# Reading a minibinder's interface with ribonuclease VapC

Target, ribonuclease VapC from Pseudonocardiaceae: MSGRIVVDASAIVALFTDQPARPKLLSRIISASACAPEVIDLEILHAMRKHERVGSIPADTAQLTVDKLADMPIIRVSHRSLVLRIWELRKSITAYDAAYVALAEELDVPLVTCDAKLAGSNGHHAKIEAYSVS

Starting design, an 84-residue minibinder: LNIEFLKWLVYFLLHDKDKNNENIIDLIEVLIEIIEKEIEDFEPAKKPKKKPKVDDDDDDIEEIIRILKIILKILKILKKKKEQ

In silico complex, binder last:
């Protein structure tokens, strides 16, 4: 059976960092059909900038990721159909996080994340698969 | 297995110019393990017991295995090169 998942930027960026959860996370992502709200591209750029600045990702690695971001085989989905659900979630989570949650709810698929705050979120019905970066 | 994502990762790894990057070497090792397990799981059961041999699905599975074996060879060579 085809396994669609929603991924957030934390899950993608974690693939390029030395983390104990990376083997399971990598296996999960490459075994599924990954999709995400369009904002994921901006969030990946923001996270790569942070990781480069603190030295957890080499500059050449960050640049190569950015160079190939548009070609990364993640299905990007417009937020247009999600706006009302994102608004409904505003008291529990940010609009940025709610975009991923709302998409996962709409598609009835898991949301794969490394963000502990998102993993602990309430007020929604998305199935969240959290990968710890302890 | 998402072949397109694997191809994207291999392209990334072939163009990464950092040598002795332990983080990238570990990523290659994890990919090798995942691909080896996938090939092992497919090959014992790659011919469905219920389907005729000439089914196009059988050809797709065998093509996927061939691609995975090529990727595996590339990853092993690349790992050795980056460990230098």

The site includes a nonpolar patch around the target's Leu15, Ile29, Ile30, Met72 and Pro73, a helical face running from Thr61 to Lys68, and a stretch from Phe16 to Ser27. The binder's first helix covers the first two regions, and its second helix follows the third. All structures and binding effects here come from computation, not measurement.

Each mutant is made from the running best and compared with it, beginning with the starting design. Changes are always to the binder.

## The binder's ends and the nonpolar patch

Problem. Leu1 rests on the target's Ile30, while Ile61, in the third helix, has no steady target contact. What's the binding verdict on Leu1 to Met with Ile61 to Ala?

Solution. Favorable: stronger predicted binding, so this mutant becomes the running best. Met1 still rests on Ile30 and Ala61 makes no steady contact. The contacts don't explain the gain, and this pair alone cannot assign the credit.

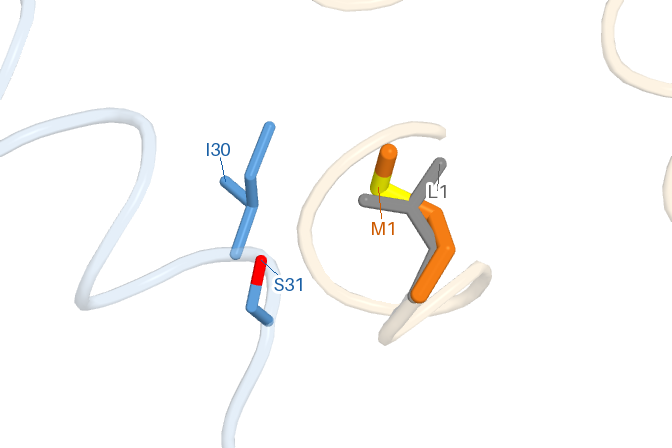
Leu1 to Met near the target's Ile30 and Ser31, with the old side chain gray, the new one orange and target residues blue. In every panel, a dashed line is a polar contact in that particular model; the text counts only contacts that most of the models share.

Problem. Phe5 fills the nonpolar patch. Asn23, in the second helix, hydrogen-bonds to the target's Arg22 and the backbone of its Phe16 and Asp18. If I introduce Phe5 to Glu and Asn23 to Asp, does binding go down?

Solution. Yes, predicted binding drops sharply, and no reliable bound arrangement emerges. Burying a charge at position 5 could be costly, as could replacing the hydrogen-donating amide at 23.

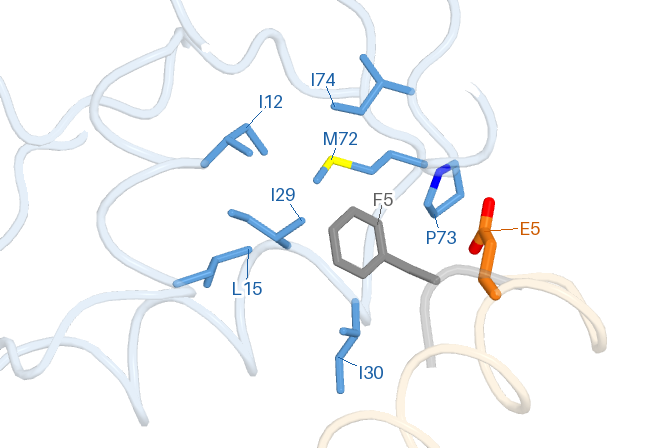
Phe5 to Glu beside the target's Ile29, Ile30, Met72 and Pro73.

Problem. Leu78, in the third helix, has no lasting contact with the target. True or false: Leu78 to Ala would boost affinity.

Solution. False; computed affinity stays about level, and the change is not kept. Ala78 also makes no lasting contact, which probably explains the indifference.

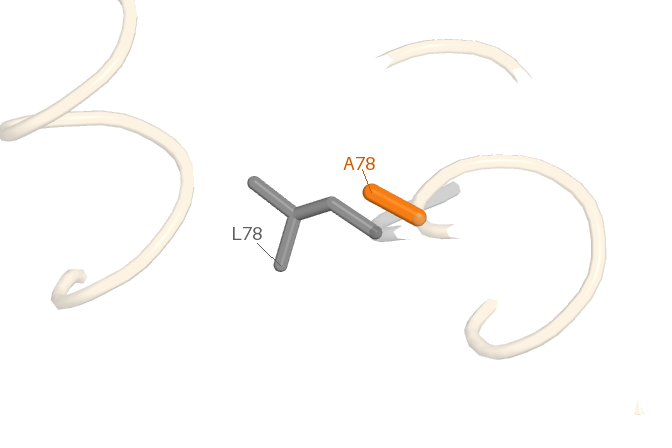
Leu78 to Ala, with no target residue near enough to draw.

Problem. Phe5 touches the target's Leu15, Ile29, Ile30, Met72 and Pro73. Say whether Phe5 to Tyr raises binding.

Solution. It doesn't; it lowers predicted binding, so Phe5 stays. Tyr5 keeps these contacts except Met72. Its added hydroxyl is probably a poor match for such oily surroundings.

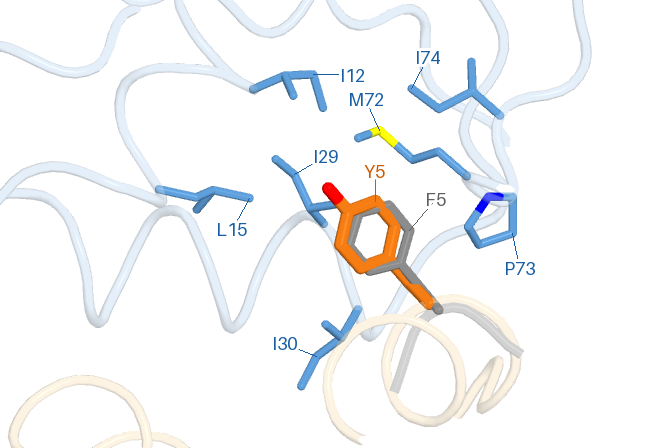
Phe5 to Tyr among the target's Leu15, Ile29, Ile30, Met72 and Pro73.

## The faces of the two contacting helices

Problem. In the first helix, Leu9 grazes the target's Leu26 and Ile30, and Tyr11 lies against its Lys68. What's the verdict on Leu9 to Glu with Tyr11 to Trp?

Solution. Unfavorable: much weaker predicted binding, with no trustworthy model of the complex. Glu9 may bring charge into a nonpolar seam, or Trp11 may be too bulky. The two effects cannot be separated.

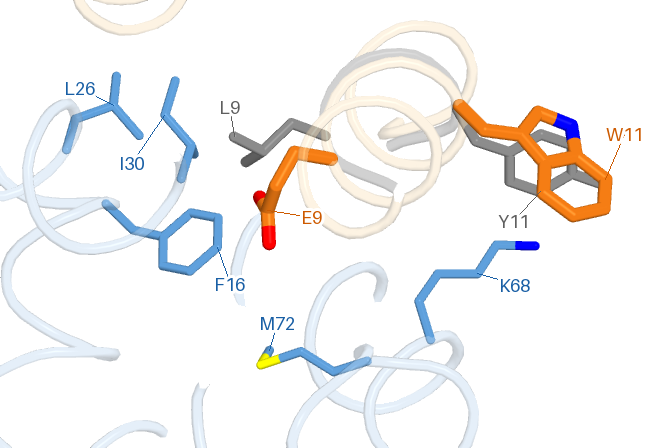
Leu9 to Glu and Tyr11 to Trp, overlaid on the running best's pose, with the target's Phe16, Leu26, Ile30, Lys68 and Met72.

Problem. Phe5 occupies the nonpolar patch, and Ile34, in the second helix, touches the target's Leu26, Ser27 and Ile30. If I combine Phe5 to Tyr with Ile34 to Arg, does binding go down?

Solution. Yes, it is predicted to drop steeply, and the binder's placement becomes uncertain. Tyr5 alone cost less, so Arg34 seems to add to the loss, perhaps by setting a long, charged side chain against Leu26 and Ile30.

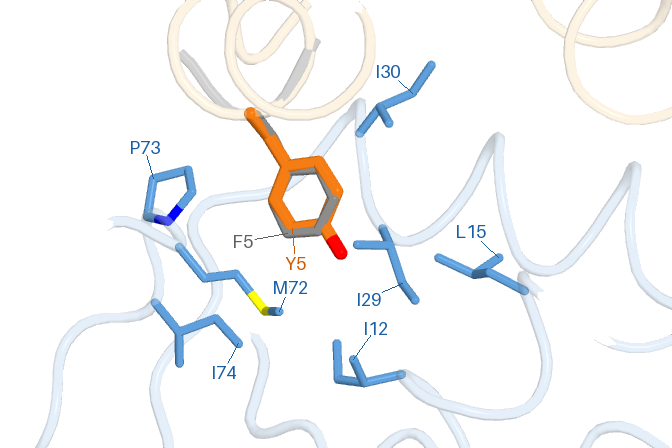
Phe5 to Tyr near the target's Leu15, Ile29, Ile30 and Pro73.

Problem. Asp16, in the loop after the first helix, only brushes the target's Thr61 and Leu64. True or false: Asp16 to Pro would boost affinity.

Solution. False; modelled affinity goes down. Pro16 has no steady target contact, and the binder's Phe5 loses touch with Met72. Proline restricts the backbone and lacks an amide hydrogen, so it may distort the end of the helix.

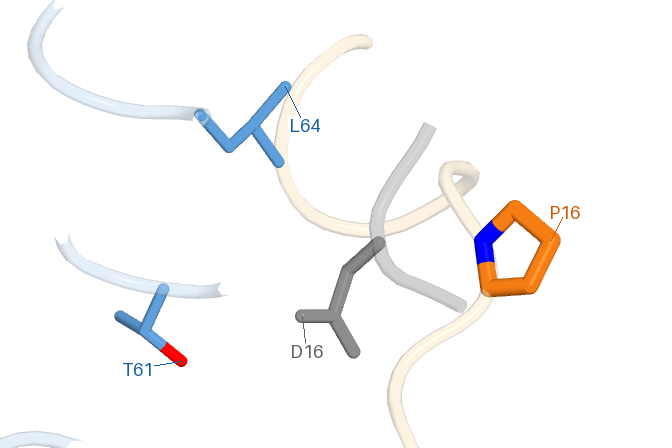
Asp16 to Pro beside the target's Thr61 and Leu64.

## Around the target's Phe16 and Arg22

Problem. Leu27, in the second helix, leans on the target's Arg22. Say whether Leu27 to Asp raises binding.

Solution. It doesn't; predicted binding falls. Asp27 forms a salt bridge with Arg22, but the binder's Asn23 loses its hydrogen bonds to that arginine and to the Phe16 backbone. The new charge pair apparently fails to repay the bonds and nonpolar packing it displaces.

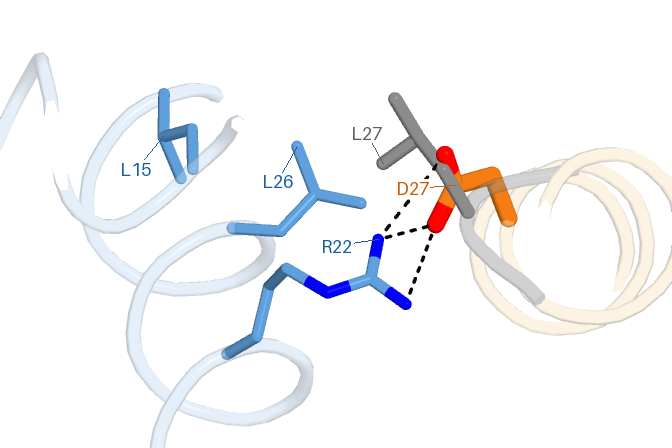
Leu27 to Asp with the target's Leu15, Arg22 and Leu26.

Problem. Asn23 bonds to the target's Phe16, Asp18 and Arg22, while Leu31 sits against its Leu26. What's the verdict on Asn23 to Lys with Leu31 to Gly?

Solution. Unfavorable: far weaker computed binding. Lys23 touches Asp18 but retains only the hydrogen bond from its own backbone to Arg22. Gly31 leaves Leu26, and glycine also tends to loosen helices. Both changes could contribute.

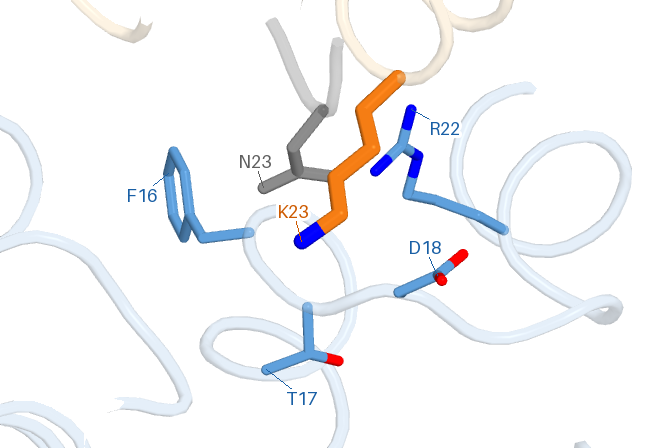
Asn23 to Lys with the target's Phe16, Thr17, Asp18 and Arg22.

Problem. Phe12, in the first helix, contacts the target's Phe16, Leu64 and Thr65. If I introduce Phe12 to Ile, does binding go down?

Solution. No, predicted binding goes up, and this mutant becomes the running best. The new isoleucine touches only Phe16. However, the binder's Phe5 now reaches the target's Ile12 and Ile74, and its Trp8 trades Asp71 for Thr65. A smaller nonpolar side chain may let the whole helix settle more snugly.

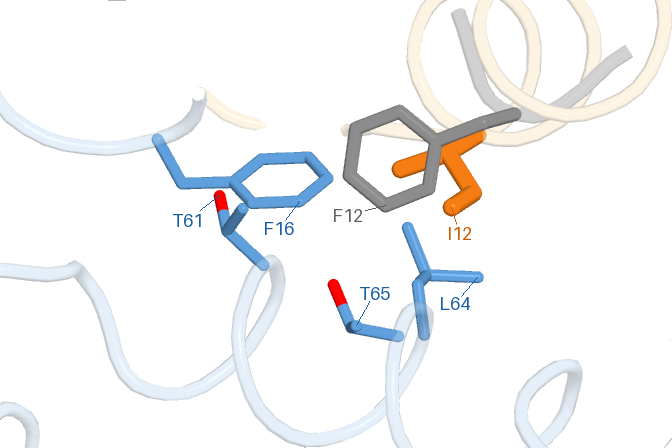
Phe12 to Ile with the target's Phe16, Thr61, Leu64 and Thr65.

Problem. Lys17, in the loop, skims the target's Asp60, and Asn23 holds its bonds to Phe16, Asp18 and Arg22. True or false: Lys17 to Ala with Asn23 to Glu would boost affinity.

Solution. False; expected affinity goes down. Ala17 still skims Asp60. Glu23 keeps only its backbone hydrogen bond to Arg22 and puts negative charge near the target's Asp18. Repulsion and lost bonds are plausible causes, though removing the lysine's charge may matter too.

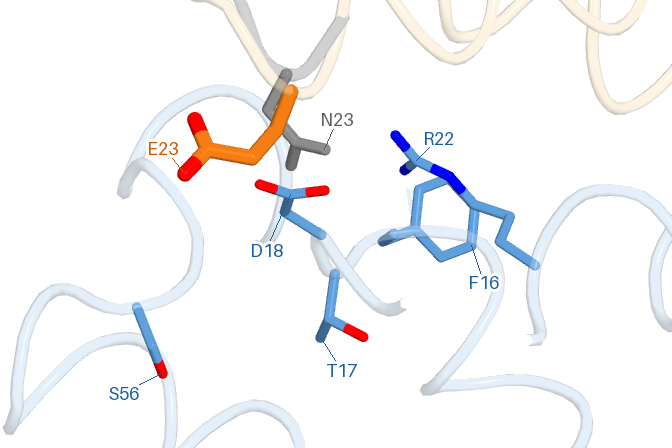
Asn23 to Glu with the target's Phe16, Thr17, Asp18, Arg22 and Ser56.

## Along the target's Leu26

Problem. Ile34 covers the target's Leu26, Ser27 and Ile30. Say whether Ile34 to Val raises binding.

Solution. It doesn't; it lowers modelled binding. Val34 keeps Ser27 and Ile30 but misses Leu26, which the binder's Val30 also loses. Isoleucine's extra carbon seems to provide useful reach.

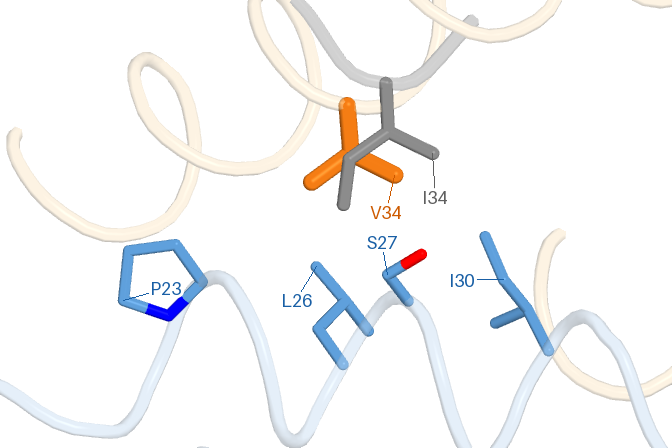
Ile34 to Val with the target's Pro23, Leu26, Ser27 and Ile30.

Problem. Leu31 presses against the target's Leu26. What's the verdict on Leu31 to Ala?

Solution. Unfavorable: weaker predicted binding. Ala31 hardly reaches Leu26. The binder's Leu9 picks up that contact, but its Asn23 loses hydrogen bonds to Phe16 and Arg22. Leucine's bulk probably helps seat the second helix.

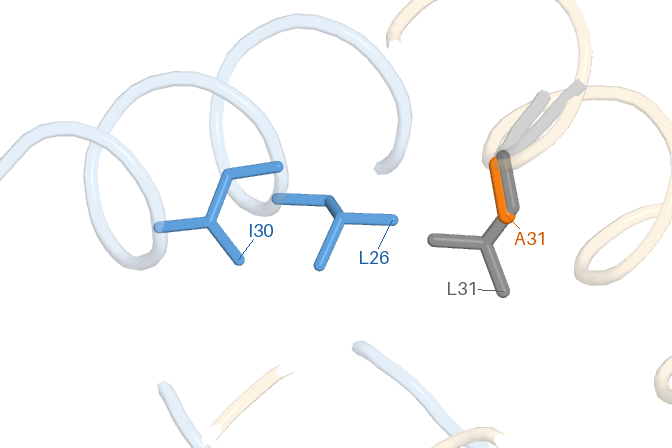
Leu31 to Ala beside the target's Leu26 and Ile30.

## The first helix and the Thr17 loop of the target

Problem. Glu4 touches the target's Pro73, and His15 touches its Leu64. If I introduce Glu4 to Thr and His15 to Tyr, does binding go down?

Solution. No, predicted binding holds about steady, and neither change is kept. Both new residues retain the old partners. These positions may be tolerant, although opposing effects could have cancelled.

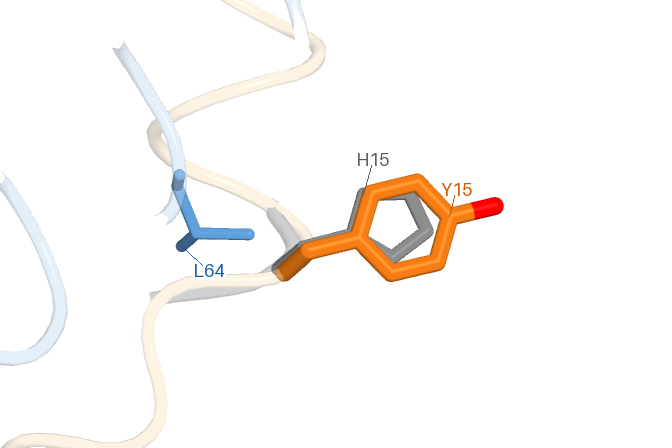
His15 to Tyr beside the target's Leu64.

Problem. Phe5 now touches the target's Ile12, Leu15, Ile29, Ile30, Met72, Pro73 and Ile74. True or false: Phe5 to Met would boost affinity.

Solution. True, computed affinity goes up, making this mutant the running best. Met5 touches just Ile29, Ile30 and Pro73, while the binder's Asn23 gains a hydrogen bond to the target's Ser56 backbone and its Ile24 meets Pro58. Methionine stays nonpolar but bends where a ring cannot, which may let both helices sit better.

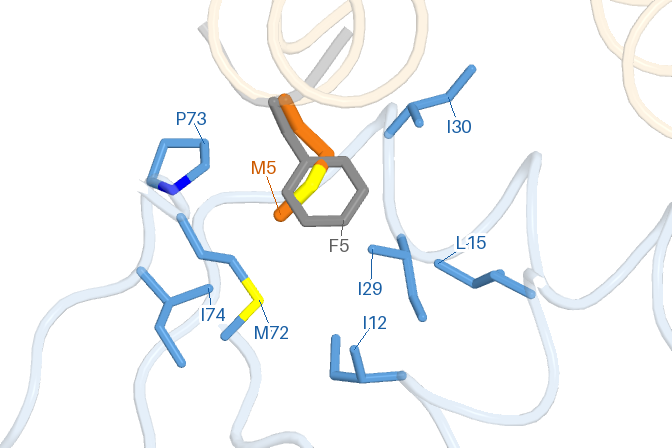
Phe5 to Met among the target's Leu15, Ile29, Ile30, Met72 and Pro73.

Problem. Met1 rests on the target's Ile30. Say whether Met1 to Leu raises binding.

Solution. It doesn't; predicted binding falls. Leu1 touches the same residue, so the contacts offer no explanation. Still, this lone reversal suggests that Met1 contributed to the first mutant's gain.

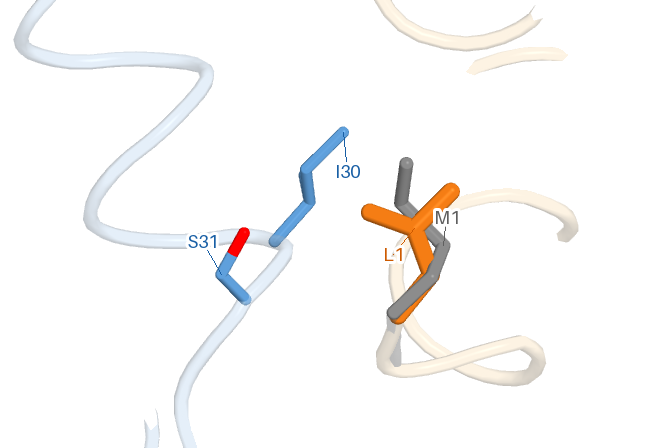
Met1 to Leu near the target's Ile30 and Ser31.

Problem. Asn23 hydrogen-bonds to the target's Arg22 and the backbone of its Phe16, Asp18 and Ser56. What's the verdict on Asn23 to Leu?

Solution. Unfavorable: weaker modelled binding. Leu23 lies against Phe16, Thr17 and Asp18 but makes no hydrogen bonds. The binder's Ile24 and Leu27 also lose Pro58 and Arg22, respectively. Since leucine is close to asparagine in size, the amide's bonding is probably what matters.

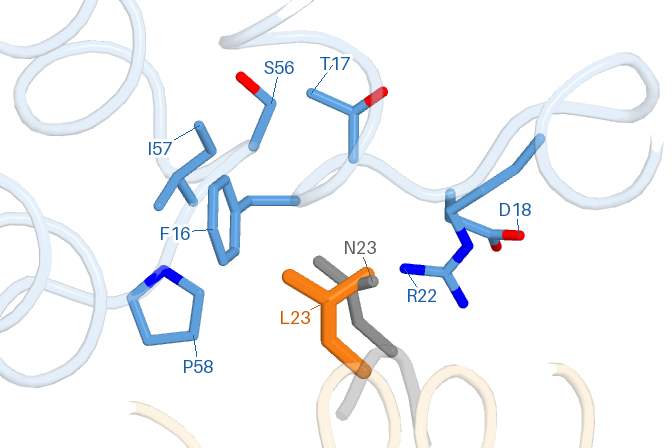
Asn23 to Leu with the target's Phe16, Thr17, Asp18, Arg22 and Ser56.

## The whole interface

The overall best carries Leu1 to Met, Phe5 to Met, Phe12 to Ile and Ile61 to Ala. It is predicted to bind far better than the starting design, with a confidently modelled interface.

Its sequence: MNIEMLKWLVYILLHDKDKNNENIIDLIEVLIEIIEKEIEDFEPAKKPKKKPKVDDDDDDAEEIIRILKIILKILKILKKKKEQ

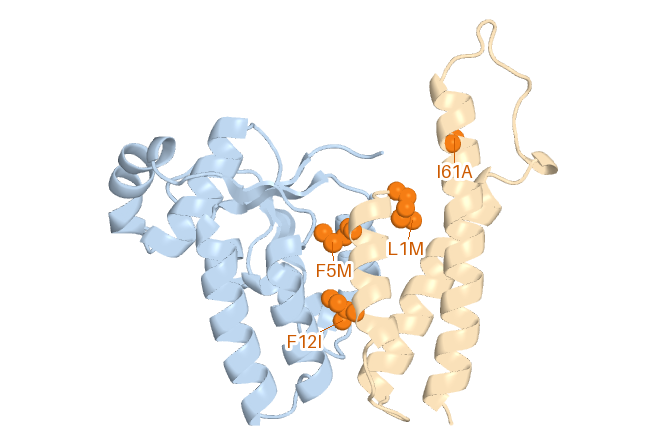
The final complex, with the target pale blue, the binder pale orange and side chains that differ from the start as orange spheres.

The predictions favor nonpolar side chains of moderate size on the binder's first helix: Met5 against the target's Ile29, Ile30 and Pro73, and Ile12 against its Phe16 and Thr65. Both outperform phenylalanine, so fit seems to matter more than bulk. Methionine is also preferred at position 1. The binder's Asn2 and Trp8 hydrogen-bond to the target's backbone, and Trp8 packs broadly, but neither was varied.

On the second helix, they favor Asn23, whose amide can both donate and accept hydrogen bonds, Leu27 against the target's Arg22, and the full reach of Leu31 and Ile34 over its Leu26.

They disfavor tyrosine at binder position 5, proline at 16, leucine at 23, aspartate at 27, and shorter side chains at 31 and 34. Charged residues at 5, 9, 23 and 34 also look best avoided, although each was tried only alongside another change.